# Nanobody designs against glycine cleavage system H protein

The target was the glycine cleavage system H protein from Mycoplasmopsis.

Target sequence: MKKLIGKFTLEYLDDKYEYVLRLTPDAQDELISIKELKILVKENSVYSTDELFMIIHTAKEEKEFKMPIKASIIKINNSILAKPSLISSVYDDENWIATLKDINKEEYDKLDEFAMWDRYQSLIS

Starting nanobody, numbered sequentially along the chain: EVQLQASGGGLVQAGGSLRLSCAASGRTDSVKGMAWFRQAPGKEREFVTAISRLGRFTSYTDSVKGRFTISRDNAKNTVYLEMNSLKPEDTAVYYCATVSGDGSYFSLKPEAYVYWGQGTQVTVSS

Modelled complex:
Amino acid sequence: MKKLIGKFTLEYLDDKYEYVLRLTPDAQDELISIKELKILVKENSVYSTDELFMIIHTAKEEKEFKMPIKASIIKINNSILAKPSLISSVYDDENWIATLKDINKEEYDKLDEFAMWDRYQSLIS
Amino acid sequence: EVQLQASGGGLVQAGGSLRLSCAASGRTDSVKGMAWFRQAPGKEREFVTAISRLGRFTSYTDSVKGRFTISRDNAKNTVYLEMNSLKPEDTAVYYCATVSGDGSYFSLKPEAYVYWGQGTQVTVSS
Repeated sequence: MKKLIGKFTLEYLDDKYEYVLRLTPDAQDELISIKELKILVKENSVYSTDELFMIIHTAKEEKEFKMPIKASIIKINNSILAKPSLISSVYDDENWIATLKDINKEEYDKLDEFAMWDRYQSLIS
Repeated sequence: EVQLQASGGGLVQAGGSLRLSCAASGRTDSVKGMAWFRQAPGKEREFVTAISRLGRFTSYTDSVKGRFTISRDNAKNTVYLEMNSLKPEDTAVYYCATVSGDGSYFSLKPEAYVYWGQGTQVTVSS
């Protein structure tokens, strides 16, 4: 299940007790001609809500992204660092930004459910 | 400043098909993705399906997967919902909705959406 928070989704992985951070589809659609993507946070560190964590330079502008919730960073997706356009991929195994932990469960449970995108089922049918 | 007009509802027998349209007018350059909700008598509005602004992403509630198809024609500022294999439990008023600003079109909560069409009745008889 994915939850909505700002320009992001958070998917809780039950088997790992981890959360996966991704852009919403609309946030992805706003990224036209990505030139450069910088991640400003480090693995194994804790960051608070509203700390700047990512900057994306497009052909038209620089977009700043702030931490949507207090969390610890587990892993950063090295693939989007090497190829920034992957952040806007329609494939979930390409477009993830980071995995997180230590999110306040009560705050997470209050977030709006993201209508699960049926990408996997659409690819099968 | 965005107006949405839902149309195409009607009465159909179980197993039948309908095509709904949601036409946007006004400040259509601010329209992002579009969602369909439905409301049966005595029930809350529930999420049915959504499509992103560029059409690259779609989402369907489980009860309609494989039966309903959402699409859009951005030249006409219109979103379509093809409904096949209709069941009596699909009977509801269907509403299209969208957001402005940084809202999300894939929220399950009606409260996330700013602009709403007036709705179109779909009745499926057994």

All structures and changes in binding were predicted computationally, and none was confirmed by measurement.

## 1. G33A and S52L

Binder G33 in CDR1 grazed target D26, and binder S52 in CDR2 sat at the edge of target P25, D26 and D29. For this binder, G33A with S52L was predicted to hinder binding. No reliable complex was modelled. Both substitutions added nonpolar bulk near acidic groups, which may have crowded them.

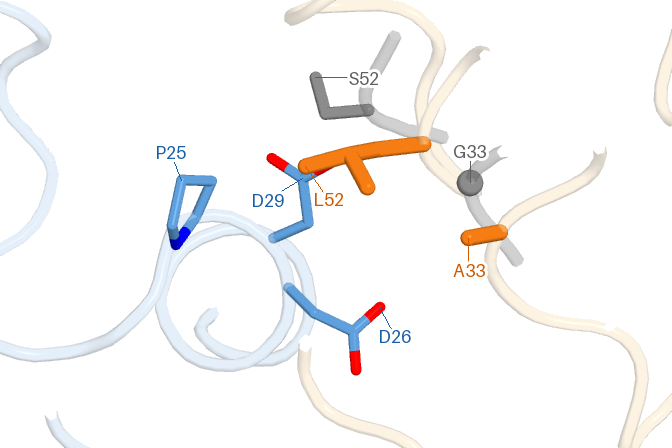
S52L and G33A near target P25, D26 and D29, with old side chains gray, new ones orange and target residues blue. Dashes in these pictures mark polar contacts in a single prediction; a bond that most other predictions lack is treated as absent in the text.

## 2. L54A and S107Y

Binder L54 in CDR2 rested against target D29, while binder S107 in CDR3 brushed target L4, D112 and E113. In the prediction, L54A with S107Y probably left the binder holding the target less tightly. Its placement was uncertain. Alanine may have given up useful contact, or tyrosine may have been too large.

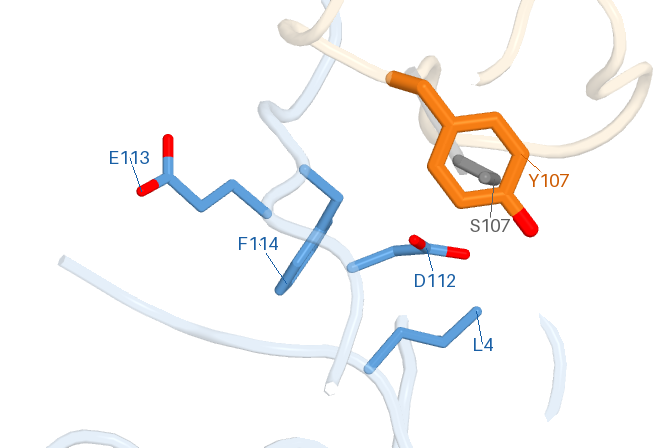
S107Y beside target L4, D112, E113 and F114.

## 3. K32N, S52Y and R56Y

Binder K32 in CDR1 formed a salt bridge with target E30, and binder S52 made only marginal contact. Binder R56 in CDR2 paired with target D29, hydrogen-bonded to the target S88 backbone and lay against target V90.

Modelling suggested that K32N, S52Y and R56Y might render the binder less potent at binding than the current lead, still the starting nanobody. No dependable pose emerged. Removing positive charges opposite an acidic helix was a plausible cause, as was the bulk at position 52.

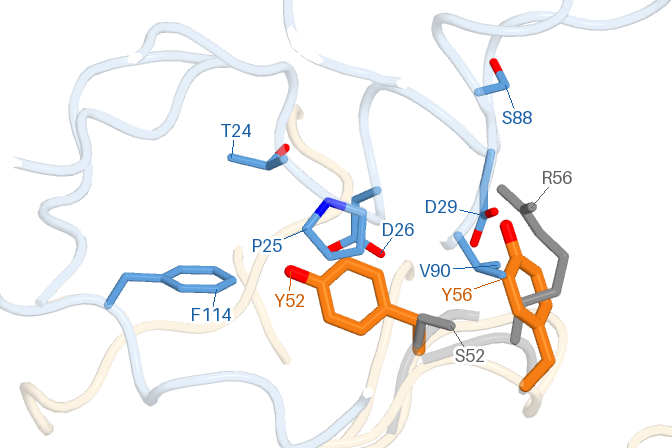
R56Y and S52Y, laid onto the earlier pose, near target P25, D26, D29, S88 and V90.

## 4. T58S

Binder T58 in CDR2 lightly touched target W117, D118 and S122. For this binder, T58S was computed to hinder binding. The variant could not be placed reliably, and the slight contacts of threonine did not explain why losing a methyl group mattered.

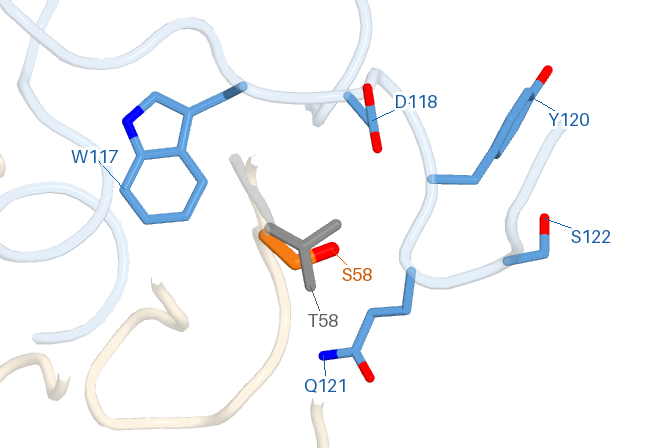
T58S near target W117, D118, Q121 and S122.

## 5. L108H

Binder L108 in CDR3 lay against target A115. L108H probably left the binder attached less tightly, according to the model. With no trustworthy pose, the cause was unclear, although polar histidine may have been a poorer partner for the alanine's methyl group.

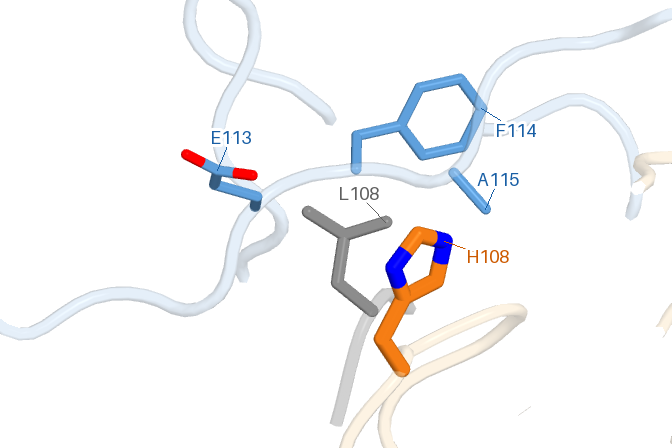
L108H beside target E113, F114 and A115.

## 6. F57M, S59D and F106L

In CDR2, binder F57 nestled among target P25, Q28, V90 and W117, while binder S59 touched target W117 and hydrogen-bonded to the target M116 backbone. Binder F106 in CDR3 met target P25 and F114 and shared a backbone hydrogen bond with target A115.

Together, F57M, S59D and F106L were expected to make the binder less potent at binding than the current lead. The binding mode was unresolved. Losing the aromatic rings may have loosened the hydrophobic contact, and aspartate may have suited the acidic surroundings poorly.

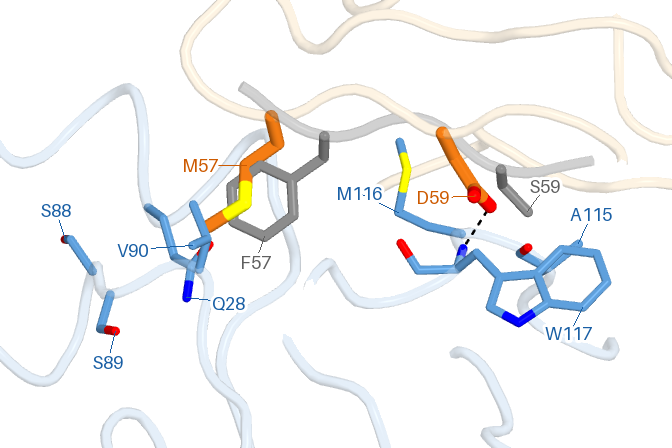
F57M and S59D among target Q28, V90, A115, M116 and W117.

## 7. F57Y, V99T and Y105S

Binder F57 contacted target P25, Q28, V90 and W117, whereas binder V99 and Y105 in CDR3 had no persistent contacts. For this binder, F57Y, V99T and Y105S were predicted to help binding greatly, and the design became the current lead.

Binder Y57 stayed against target P25, Q28 and V90 and added hydrogen bonds to target Q28 and the target S89 backbone. Binder S105 hydrogen-bonded to target D26 through both side chain and backbone. Binder K32 also came against that aspartate, while binder T99 made no lasting contact. The new hydroxyl bonds offered a likely explanation, though no substitution was tested alone.

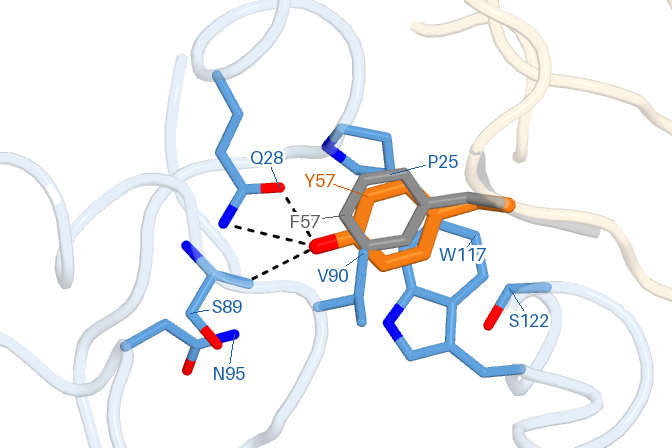
F57Y among target P25, Q28, S89, V90 and W117.

## 8. Y57Q, G103D and K109G

Binder Y57 supplied its ring contacts and hydrogen bonds. In CDR3, binder G103 grazed target D26 and binder K109 formed a salt bridge with target D112. The model indicated that Y57Q, G103D and K109G probably left the binder gripping the target far less tightly. No credible complex was obtained. Losing the ring, losing the salt bridge and placing an acid near target D26 could each have contributed.

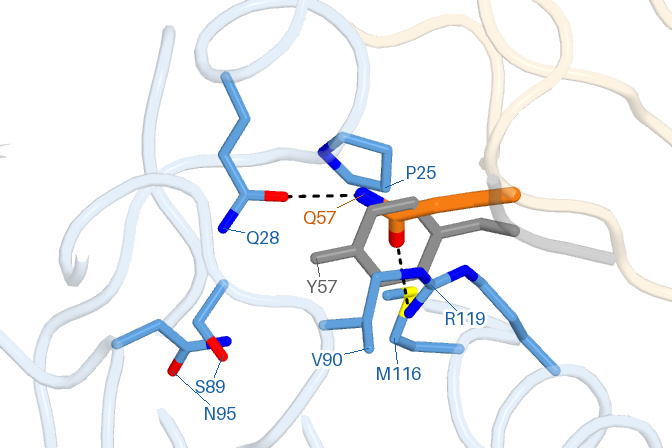
Y57Q near target P25, Q28, S89 and V90.

## 9. Y57F, S105Y and S107N

Binder Y57 hydrogen-bonded to target Q28 and S89, binder S105 held target D26, and binder S107 skirted target L4, D112 and E113. Relative to the current lead, Y57F, S105Y and S107N were predicted to render the binder far less potent at binding.

Binder F57 regained target W117 but lacked the hydroxyl's bonds, and binder Y105 kept only the backbone bond to target D26. Binder N107 met target L4 and hydrogen-bonded to target D112. Binder S52, S104 and L108 gained hydrogen bonds, while binder K32 left target D26. The gains apparently could not offset the reversions at 57 and 105.

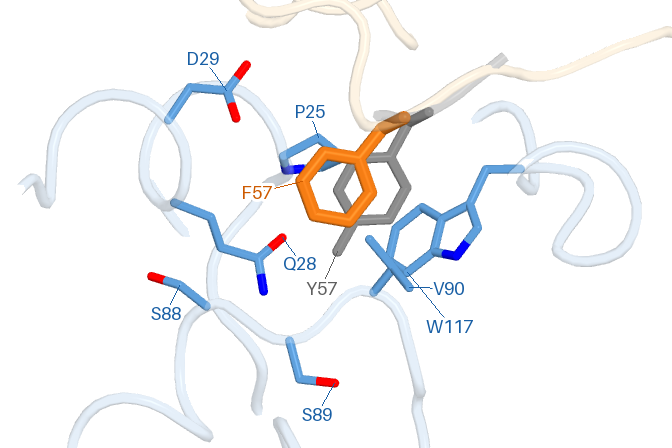
Y57F among target P25, Q28, S89, V90 and W117.

## 10. S105N and F106S

Binder S105 bonded to target D26, and binder F106 lay across target P25, F114 and A115. For this binder, S105N with F106S was computed to hinder binding.

The pose shifted. Binder N105 moved to target L4, G6 and T24, binder S106 touched target W117, and binder R56 gained a backbone bond to target Y120. The original contacts of both positions were gone, suggesting that this pair had helped hold CDR3 in place.

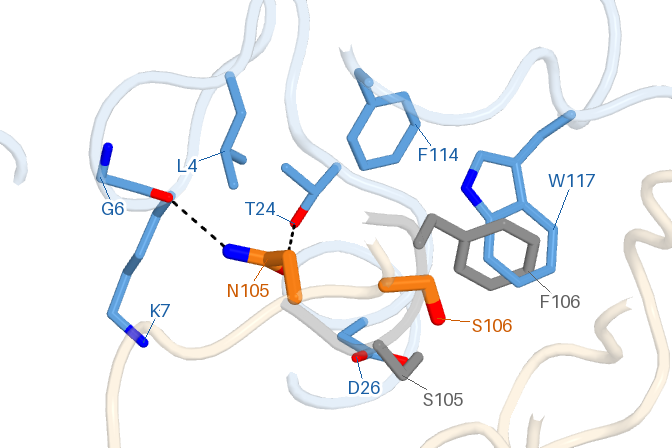
F106S and S105N near target L4, G6, T24, D26, F114 and W117.

## 11. K32F and L108Y

Binder K32 touched target D26 and formed a salt bridge with target E30, while binder L108 rested on target E113 and A115. K32F with L108Y probably left the binder holding on less tightly in the model. Binder F32 still touched target D26, and binder Y108 kept the leucine's partners. The missing salt bridge was therefore the more evident suspect.

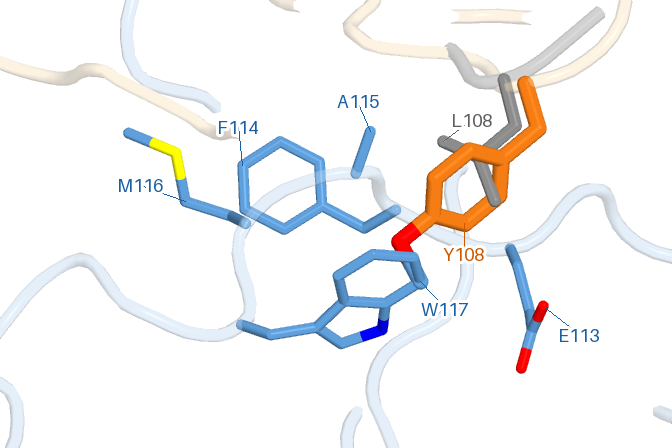
L108Y beside target E113, F114, A115 and W117.

## 12. T58S and S107N

Binder T58 made glancing contact with target M116, D118, Q121 and S122, as did binder S107 with target L4, D112 and E113. Modelling suggested that T58S with S107N might render the binder more potent at binding than the current lead, and both substitutions were carried forward.

Binder S58 only brushed target W117. Binder N107 settled against target L4 and D112 and hydrogen-bonded to the latter, and binder L108 gained a backbone bond to target E113. The amide's longer reach was the likelier benefit, but it was not isolated. Both substitutions had appeared in poorer designs (4 and 9), so the surrounding sequence seemed to matter.

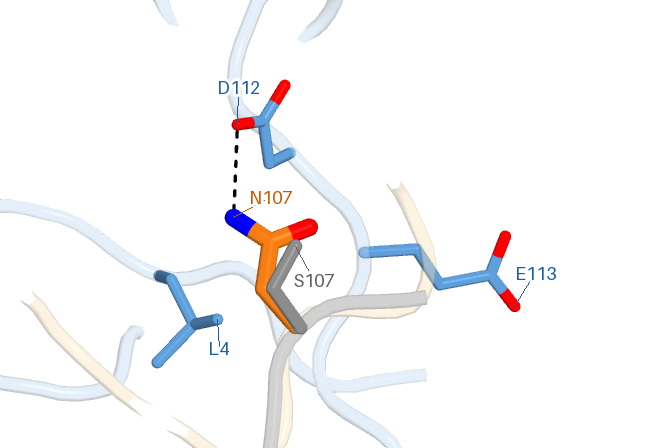
S107N beside target L4, D112 and E113.

## 13. L54M

Binder L54 lay against target D29 and bonded to it through its own backbone. For this binder, L54M was predicted to be roughly binding-neutral, and leucine was retained. Methionine preserved both interactions, as might be expected from a similarly sized nonpolar side chain.

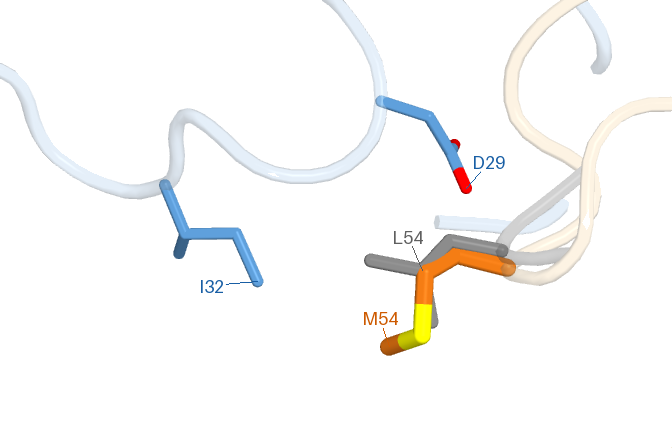
L54M near target D29 and I32, with the old binder laid onto the new pose.

## 14. G55E and L108Y

Binder G55 in CDR2 had no lasting contact. Binder L108 rested on target E113 and A115, with a backbone bond to the former. By prediction, G55E with L108Y probably left the binder attached about as tightly, and neither was kept.

Binder E55 just reached target S122. Binder Y108 added contact with target F114 but lost the backbone bond, possibly an even trade. This apparent tolerance of tyrosine also pointed toward K32F as the liability in design 11.

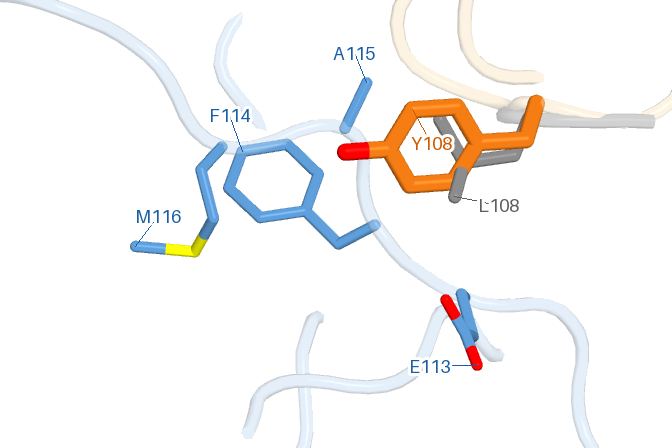
L108Y beside target E113, F114, A115 and M116.

## 15. G103A and N107H

Binder G103 grazed target D26, and binder N107 touched target L4 and hydrogen-bonded to target D112. G103A with N107H was expected to render the binder far less potent at binding than the current lead.

Both new residues kept their predecessors' contacts. Binder D102 gained a salt bridge with target K7, while binder L108 lost its backbone bond to target E113. The histidine ring may have nudged the loop, but these small differences did not explain so large a drop.

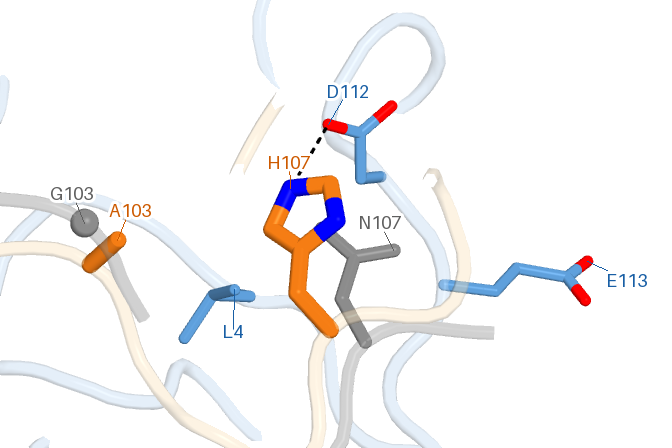
N107H and G103A, shown with target L4, D112 and E113.

## 16. G103R

Binder G103 had only fleeting contact with target D26. For this binder, G103R was predicted to help binding, and it was kept. Arginine also only grazed that aspartate, so direct contacts did not account for the gain. Longer-range attraction to the acidic surface was one possibility.

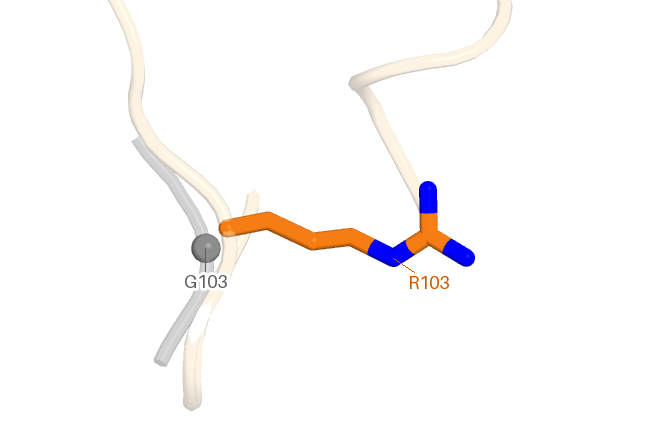
G103R, with no target residue close enough to be drawn.

## The best design and what the target favored

Design 16 was the best overall, combining F57Y, T58S, V99T, G103R, S105S's neighbouring loop contacts aside, with Y105S and S107N. Its interface was modelled with confidence, and its predicted binding was far better than that of the starting nanobody.

Final sequence: EVQLQASGGGLVQAGGSLRLSCAASGRTDSVKGMAWFRQAPGKEREFVTAISRLGRYSSYTDSVKGRFTISRDNAKNTVYLEMNSLKPEDTAVYYCATTSGDRSSFNLKPEAYVYWGQGTQVTVSS

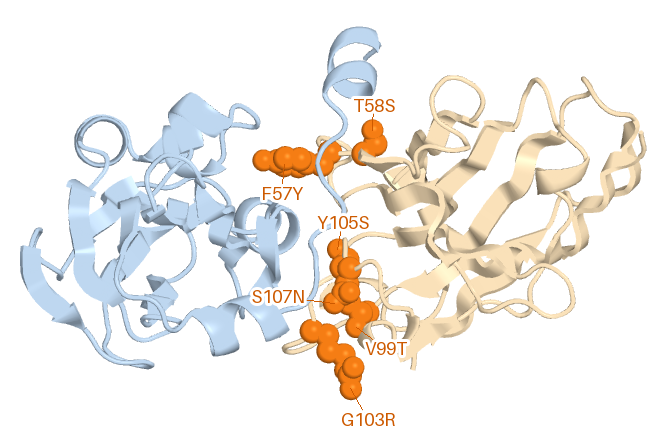
The final complex, with the target pale blue, the binder pale orange and side chains that differ from the start as orange spheres.

The predictions favored aromatic residues at binder positions 57 and 106, against the patch formed by target P25, V90, F114, A115 and W117. Tyrosine at 57 also bonded to target Q28 and S89. Compact hydrogen-bond donors suited the acidic rim, with binder S105 at target D26 and binder N107 at target D112, while binder S59 bonded to the target backbone at A115 and M116.

Positive charge was favored too. Binder R56 and K109 paired with target D29 and D112, and binder R103 helped without a steady partner. Lysine remained the preferred choice at binder position 32, although its salt bridge to target E30 was absent from the final model. Binder position 54 accepted leucine or methionine, and 108 appeared to accept leucine or tyrosine.

The predictions argued against histidine at binder position 108. On weaker evidence from combined substitutions, they also disfavored removing the rings at 57 and 106, stripping interface positive charges, adding acids at 59 or 103, and placing bulky side chains at 52, 105 or 107.